# Side-chain changes in an antibody Fv directed at a ferritin-like protein

The binder covers a largely helical surface of a ferritin-like diiron domain-containing protein. This surface is rich in glutamate and aspartate, interspersed with basic, polar and hydrophobic side chains. All structures and effects on binding described here are computational predictions, not measurements.

Target sequence: MGTDTLVGQLNEALGWELRAVNMYAHYAANIQGIHRLQLDPMFNEEATESLAHADVVRRAIVKLGGIPVTERNPHPIVHATDYKTMLERSLETESKAAEVYGEIMKLVEDVGDQEMYDAIEQIYLAELRSLENLRLILA

Starting Fv: VH: QVQLVQSGAEVKKPGASVKVSCKASGYTFTEANMHWVRQAPGQGLEWMGRIRPVLDLIKYAPRLQDRVTMTRDTSTSTVYMELSSLRSEDTAVYYCARSERPSALDYWGQGTTVTVSS VL: DVVMTQSPLSLPVTLGQPASISCKSSQSLTSSSGNSYLHWFQQRPGQSPRRLIYKGSNRSSGVPDRFSGSGSGTDFTLKISRVEAEDVGVYYCMQGSVKPFTFGQGTRLEIK

The two are predicted to dock like this:
């Protein structure tokens, strides 16, 4: 069983989720202009969701005997105050998350833990819905 | 309303292949998984495998993995099951069944009768 | 493969009386968080199977409340509090914990 590979990919996802928490919290505080009315609460919701996903992934890593990372992914968070830059960076982040979870889905099936599989699948589907929503907003 | 509509009955000779379709409607096709289950005459149910349409990711029952192929077409919301090298014991009703959370076959197609006889 | 064993295999019941079907698995179907990956299906004569109960005890939408599921670990029970004529058919348990997913042999419920 490729448990070490699965733990590695789960830690990649965890790092991206922790980065997303920081990025969305930063954008919620810094958004300026008329779109602040809608995007402040939207970014706060995304930060909360990313933290919940991080908890699921962290517990999965522990269950597999791995050690969860404590640092967010080091890819720089771009500072902005305008809605367009923030939404474009959000799309990039959600796209990366979807790629990582897609790889995880291929690996988690072979663990033989249906509860873990179901939990990760729900996160993956949530990431895909977020990605589509961002594409529609930026259209 | 979730609906799964399967292709019509098939009569085949041993050694041939059969391909059964299952067209889904009433839900977002990529957000649920599709399973195939068969039932020989007067017998119980046998799980054949599952396809996850969003990733084209498939898991087959080990007994059938060398003979079964599952595919999907997201543009038509349709899954396919092909069983090759047919034998008389493959005579059965073949069902597609959906799983959304919690992976529990919540909606079933009407079934497709496949008869294998010489 | 996980073996699912149902009893009884034949269940004649008088209309209006209760019925009980046992399903036992060769290994635990209950996760550490308490979720049981055991599901119940009804197949009426000439029809496709229909899900009745999922995850041990959750009734599917549109299923009458006279149907209930219980149990955990390796032992599960489907109960019908008052059998009606429309309940005639074959009942299957299925485990969804470990692939390949496996079904019990079926319990044929008949009105006597």
């Amino acid at each position: 069983m490729g448990t070490d590979t699965l733990v590695g990919q789960l830690n990649e996802a965890l790092g991206w989720e922790l980065r997303a928490v920081n990025m969305y919290a930063h954008y919620a505080a810094n958004i300026q202009g008329i779109h602040r009315l809608q995007l402040d609460p939207m970014f706060n919701e995304e930060a909360t969701e990313s933290l919940a996903h991080a908890d699921v992934v962290r517990r999965a890593i522990v269950k597999l005997g791995g050690i969860p990372v404590t640092e967010r992914n080091p890819h720089p968070i771009v500072h902005a105050t305008d809605y367009k830059t923030m939404l474009e960076r959000s799309l990039e982040t959600e796209s990366k998350a979807a790629e990582v979870y897609g790889e995880i889905m291929k690996l988690v099936e072979d663990v033989g833990d249906q509860e873990m599989y179901d939990a990760i699948e729900q996160i993956y589907l949530a990431e895909l819905r977020s990605l589509e929503n961002l594409r529609l907003i930026l259209a | 309303q979730v609906q799964l509509v399967q292709s019509g009955a098939e009569v085949k000779k041993p050694g041939a292949s059969v391909k059964v379709s299952c067209k889904a409607s009433g839900y977002t096709f990529t957000e649920a998984n599709m399973h195939w289950v068969r039932q020989a005459p007067g017998q119980g149910l046998e799980w054949m495998g599952r396809i996850r349409p969003v990733l084209d990711l498939i898991k087959y029952a080990p007994r059938l993995q060398d003979r079964v192929t599952m595919t999907r077409d997201t543009s038509t919301s349709t899954v396919y099951m092909e069983l090759s090298s047919l034998r008389s014991e493959d005579t059965a009703v073949y069902y597609c069944a959906r799983s959304e959370r919690p992976s529990a076959l919540d909606y079933w197609g009407q079934g497709t009768t496949v008869t294998v006889s010489s | 493969d996980v073996v699912m064993t149902q009893s009884p295999l034949s269940l004649p019941v008088t209309l209006g009386q209760p019925a009980s079907i046992s399903c036992k698995s060769s290994q635990s179907l209950t996760s550490s968080s308490g979720n049981s990956y055991l599901h119940w299906f009804q197949q009426r004569p000439g029809q496709s199977p229909r899900r009745l109960i999922y995850k041990g005890s959750n009734r599917s939408s549109g299923v009458p409340d006279r149907f209930s599921g219980s149990g955990s670990g390796t032992d599960f029970t489907l109960k019908i509090s008052r059998v009606e004529a429309e309940d005639v058919g074959v009942y299957y348990c299925m485990q969804g914990s470990v692939k390949p997913f496996t079904f019990g042999q079926g319990t044929r419920l008949e009105i006597k």

Binder residues are marked HC (heavy chain) or LC (light chain), and unmarked residues belong to the target. Numbering is sequential along each chain. Each round modifies the working design, the best one so far, and is compared with it.

## Round 1: HC Leu55→Ile

HC Leu55→Ile, in CDR-H2, comes out far behind in the prediction and is dropped. The leucine rests against Met105 and Tyr124, whereas the isoleucine variant cannot be placed reliably on the target. Branching closer to the backbone may fit this hydrophobic patch poorly, but there is no dependable structure to confirm it.

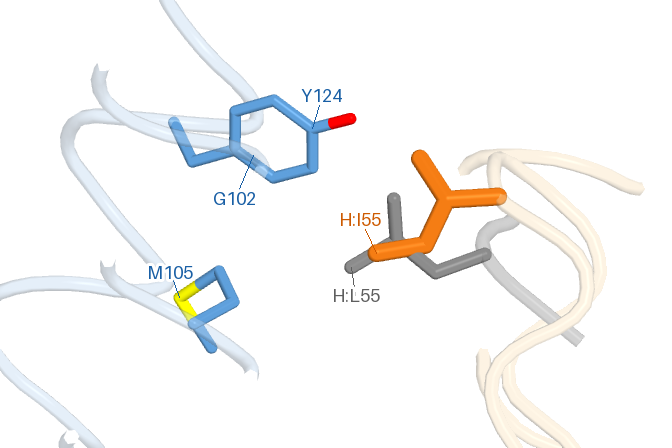
HC Leu55→Ile beside Gly102, Met105 and Tyr124, with the old side chain in gray, the new one in orange and target residues in blue. In every panel, a dashed line is a polar contact in that particular model; the text goes by what most predictions agree on, which may be fewer bonds.

## Round 2: HC Pro102→Asn

With HC Pro102→Asn in CDR-H3, the prediction is essentially unchanged. The proline has no stable contact with the target, and the asparagine only grazes Asp118. A salt bridge appears elsewhere, between HC Arg52 and Glu109, without a net benefit. The working design keeps its proline.

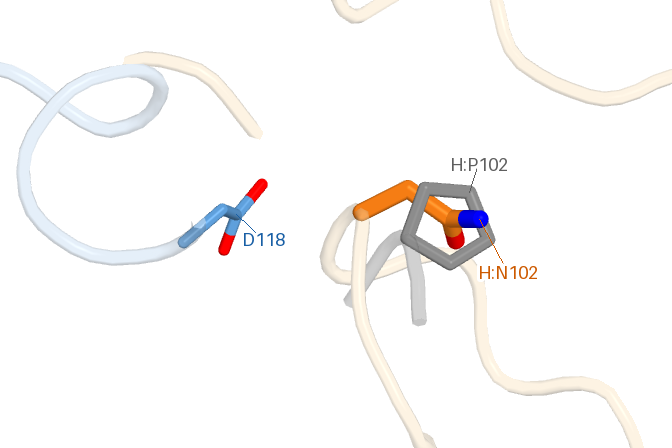
HC Pro102→Asn shown with Asp118.

## Round 3: HC Arg52→Asn and LC Phe101→Thr

Together, HC Arg52→Asn (CDR-H2) and LC Phe101→Thr (CDR-L3) come out about level with the working design, and neither is kept. The arginine lies against Tyr117, hydrogen-bonds to it and forms a salt bridge with Glu121. Asparagine hydrogen-bonds to both, which may partly compensate. The threonine gives up the phenylalanine's faint contact with Gln114. Elsewhere, LC Tyr37 loses its hydrogen bond to Asp118, and LC Lys99 no longer leans on Glu109.

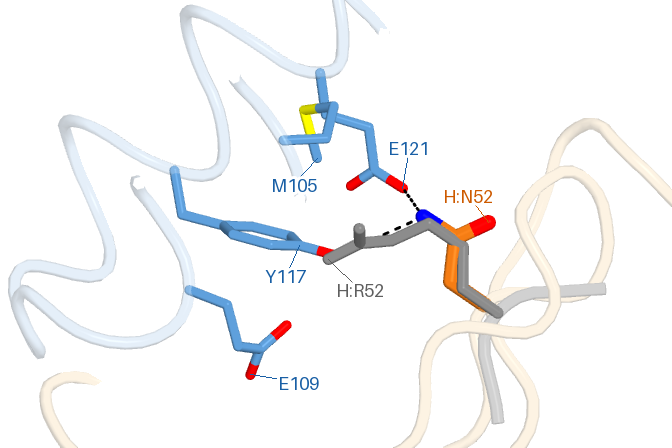
HC Arg52→Asn among Met105, Glu109, Tyr117 and Glu121.

## Round 4: HC Leu57→Ile

The CDR-H2 change HC Leu57→Ile makes no appreciable difference to the prediction. Leucine sits against Lys106, while isoleucine also reaches Met105, and HC Leu55 gains contact with Gly102. The light chain, however, loses the LC Tyr37 bond to Asp118 and the LC Lys99 contact with Glu109. Gains and losses may cancel, and the leucine stays.

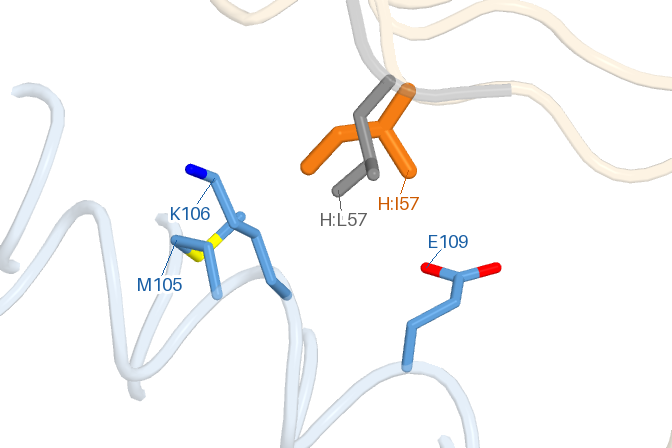
HC Leu57→Ile with Met105, Lys106 and Glu109.

## Round 5: LC Ser32→Asp

LC Ser32→Asp, in CDR-L1, comes out ahead in the prediction and enters the working design. The serine only brushes Lys63 and Glu115, whereas aspartate forms a salt bridge with Lys63. The gain probably comes from this charge pair, which gives an acidic side chain a partner on an otherwise largely acidic surface.

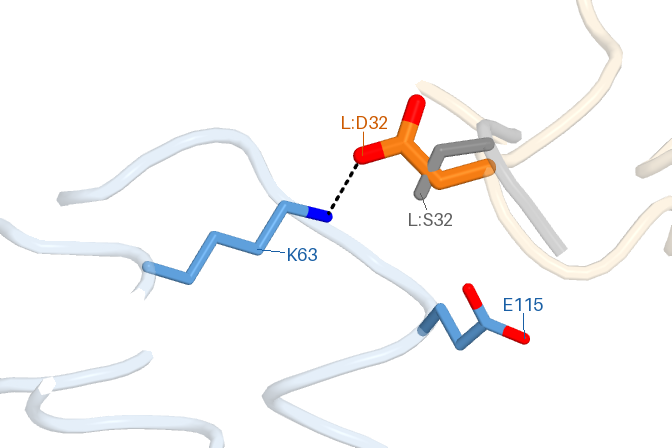
LC Ser32→Asp near Lys63 and Glu115.

## Round 6: HC Arg101→Pro

The prediction puts HC Arg101→Pro, in CDR-H3, ahead, and the change is carried forward. The arginine contacts Gln122 but brings its positive charge close to Arg129. Proline nestles against Glu121, Gln122 and Leu125. Relief of charge repulsion and the close fit of a compact, nonpolar ring may both contribute.

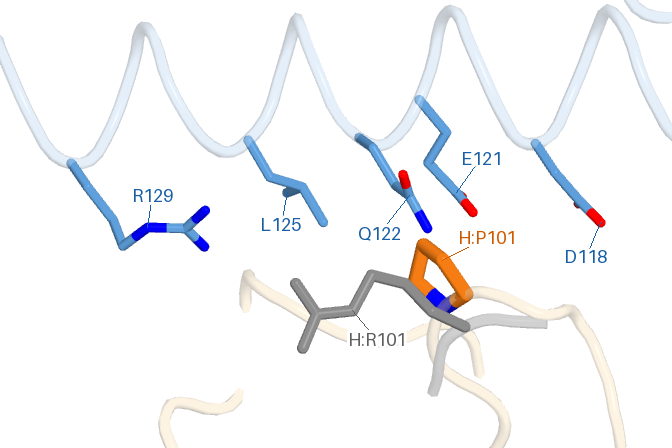
HC Arg101→Pro with Asp118, Glu121, Gln122, Leu125 and Arg129.

## Round 7: LC Tyr37→Lys

LC Tyr37→Lys, in CDR-L1, falls far behind in the prediction and is discarded. The tyrosine lies across Gln114 and Glu115, and with lysine no trustworthy arrangement of the complex emerges. A positive charge might seem suited to these acidic surroundings, but a flexible chain apparently cannot replace the broad aromatic ring.

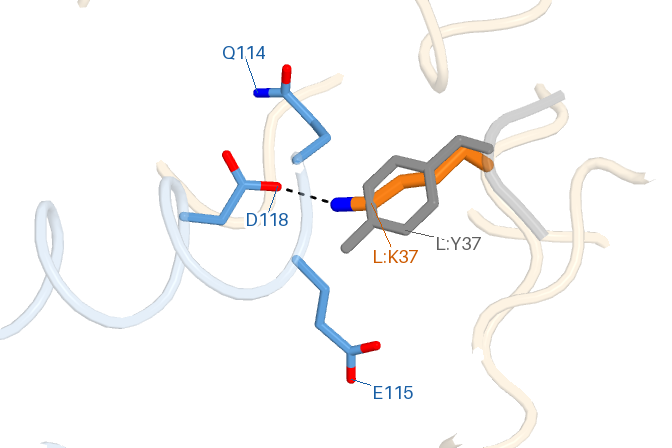
LC Tyr37→Lys beside Gln114, Glu115 and Asp118.

## Round 8: HC Ser103→Asp and LC Tyr37→Ser

Combining HC Ser103→Asp (CDR-H3) with LC Tyr37→Ser leaves the design far behind in the prediction, so both are rejected. LC Ser37 retains only a marginal contact with Gln114. HC Ser103 has no regular partner, while the aspartate skims Gln114, Tyr117 and the like-charged Asp118. HC Arg52 also shifts its packing from Glu121 to Tyr117 and bonds with Tyr117 and Glu109. Loss of the aromatic ring would be an explanation consistent with round 7, though the aspartate may share the blame.

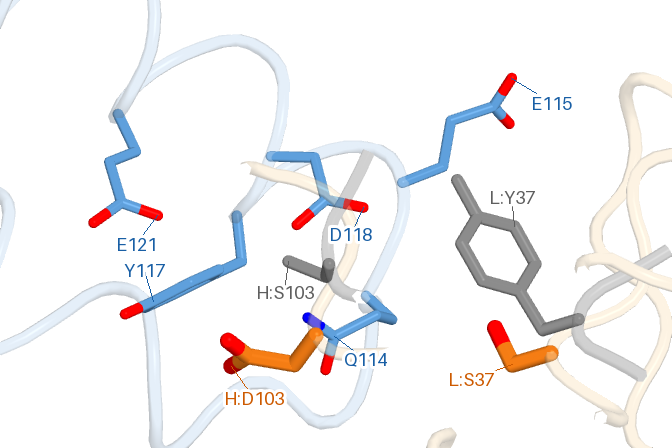
LC Tyr37→Ser and HC Ser103→Asp with Gln114, Glu115, Tyr117, Asp118 and Glu121.

## Round 9: HC Ser103→Thr

HC Ser103→Thr roughly ties with the working design and is not adopted. Neither side chain engages the target consistently, so the added methyl group presumably has nothing to act on.

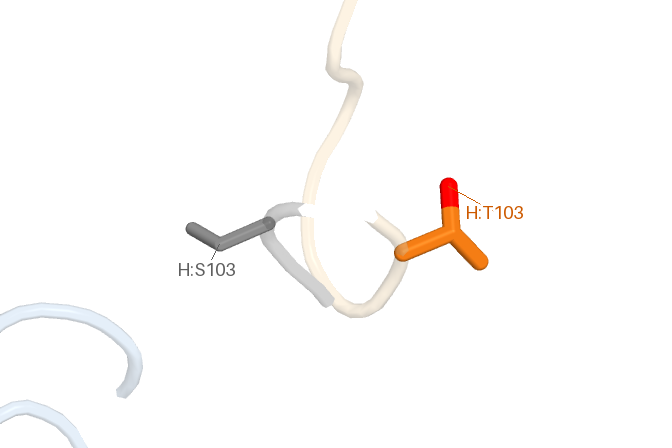
HC Ser103→Thr, with the old binder superimposed on the new pose and no target residue near enough to draw.

## Round 10: HC Arg52→Met

With HC Arg52→Met, the design moves ahead in the prediction and becomes the working design. At this stage the arginine lies against Glu121 and forms a salt bridge with it. Methionine gives up the charge pair but fits against Met105, Glu121 and Tyr124, and HC Leu55 gains contact with Gly102. Covering the hydrophobic patch seems worth more than the salt bridge. The polar asparagine of round 3, tried alongside another change, brings no such gain.

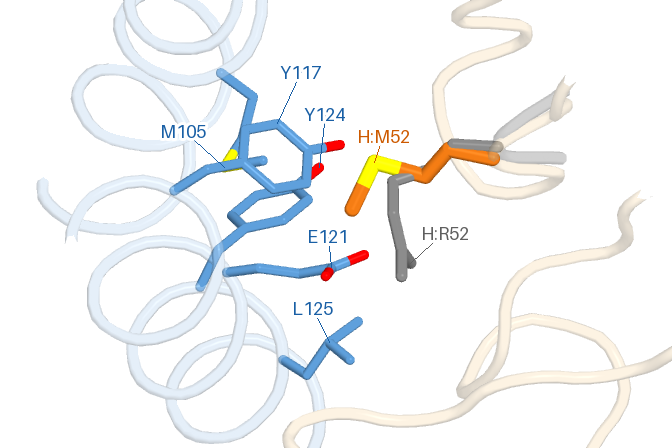
HC Arg52→Met among Met105, Tyr117, Glu121, Tyr124 and Leu125.

## Round 11: LC Ser33→Asp and LC Phe101→Tyr

The pair LC Ser33→Asp (CDR-L1) and LC Phe101→Tyr comes out behind in the prediction and is set aside. The serine hydrogen-bonds to Glu115. Aspartate instead presses a negative charge against that glutamate, and the bond from LC Asn35 to Glu115 also disappears. Tyrosine swaps the phenylalanine's packing against Gln114 for a hydrogen bond. Repulsion at Glu115 is the likelier cause, although the changes are not tested separately.

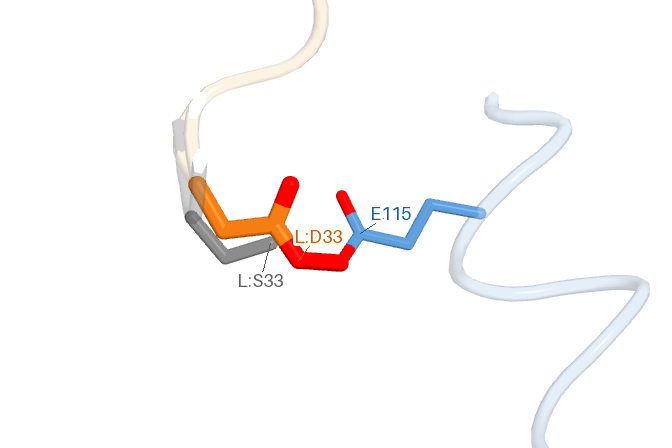
LC Ser33→Asp next to Glu115.

## Round 12: LC Ser33→Leu and LC Lys99→His

In the prediction, LC Ser33→Leu with LC Lys99→His (CDR-L3) lands behind the working design, which stays as it is. Leucine touches Glu115, but its side chain cannot supply the serine's hydrogen bond. The lysine lies along Glu109, forms a salt bridge with it and hydrogen-bonds to Gln114, whereas histidine scarcely reaches Glu109. Either loss of polar contacts could account for the result.

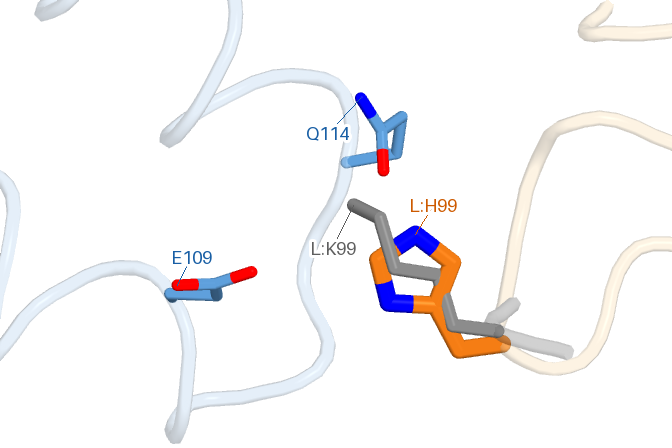
LC Lys99→His with Glu109 and Gln114.

## Round 13: LC Gly96→Gln and LC Lys99→Ser

Two CDR-L3 changes, LC Gly96→Gln and LC Lys99→Ser, leave the prediction about even and are not retained. The glutamine, like the glycine, hardly meets Gln114. The serine loses the lysine's contacts, HC Arg50 loses its hydrogen bond to Tyr117, and HC Pro101 no longer rests on Gln122 and Leu125. The contacts do not explain why this costs so little. The result hints that LC Lys99 is dispensable and that the setback in round 12 owes more to losing LC Ser33.

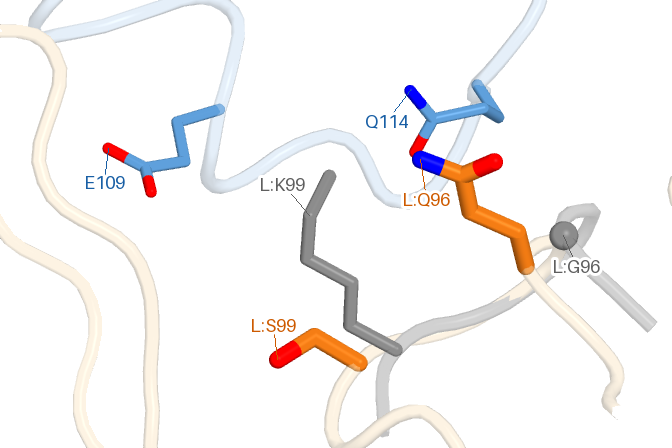
LC Lys99→Ser and LC Gly96→Gln near Glu109 and Gln114.

## Round 14: HC Glu100→Ile and HC Pro102→Asn

HC Glu100→Ile and HC Pro102→Asn, both in CDR-H3, come out ahead in the prediction and are kept. Where the proline only brushes Asp118 and Gln122, asparagine settles against Asp118 and hydrogen-bonds to Gln122. Neither HC Glu100 nor HC Ile100 makes a lasting target contact, though removing a negative charge may help near an acidic surface or alter the loop's shape. The asparagine alone is neutral in round 2, before the neighbouring HC Pro101 is present, so neither change can be given sole credit.

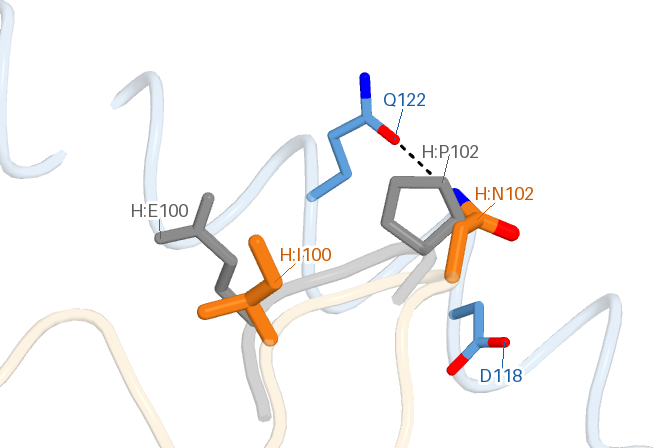
HC Pro102→Asn and HC Glu100→Ile with Asp118 and Gln122.

## The resulting design

The best design carries HC Arg52→Met, HC Glu100→Ile, HC Arg101→Pro, HC Pro102→Asn and LC Ser32→Asp. It comes out far ahead of the starting Fv in the prediction, and its interface is modelled with confidence.

Final Fv: VH: QVQLVQSGAEVKKPGASVKVSCKASGYTFTEANMHWVRQAPGQGLEWMGRIMPVLDLIKYAPRLQDRVTMTRDTSTSTVYMELSSLRSEDTAVYYCARSIPNSALDYWGQGTTVTVSS VL: DVVMTQSPLSLPVTLGQPASISCKSSQSLTSDSGNSYLHWFQQRPGQSPRRLIYKGSNRSSGVPDRFSGSGSGTDFTLKISRVEAEDVGVYYCMQGSVKPFTFGQGTRLEIK

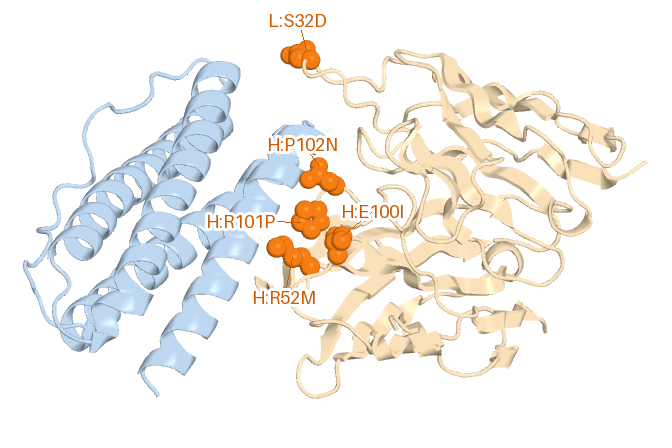
The whole final complex, with the target in pale blue, the binder in pale orange and side chains that differ from the start as orange spheres.

## What this target wants from a binder

The predictions favor nonpolar side chains over Met105, Tyr124 and Leu125, supplied by HC Met52, HC Leu55 and the compact HC Pro101. They also favor the aromatic LC Tyr37 across Gln114 and Glu115, with small, neutral hydrogen-bond donors around Glu115 (LC Ser31, LC Ser33 and LC Asn35). HC Asn102, bonded to Gln122, is favored in combination with HC Ile100.

Complementary charges complete the modelled interface: LC Asp32 pairs with Lys63, HC Glu31 with Arg129, HC Arg50 with Glu109, and HC Lys59 with Asp110. Only the first of these pairs is tested directly.

The predictions argue against isoleucine in place of HC Leu55 and against lysine or serine in place of LC Tyr37. They also suggest keeping positive charge away from Arg129 and, on the evidence of paired changes, avoiding acidic or hydrophobic replacements for LC Ser33.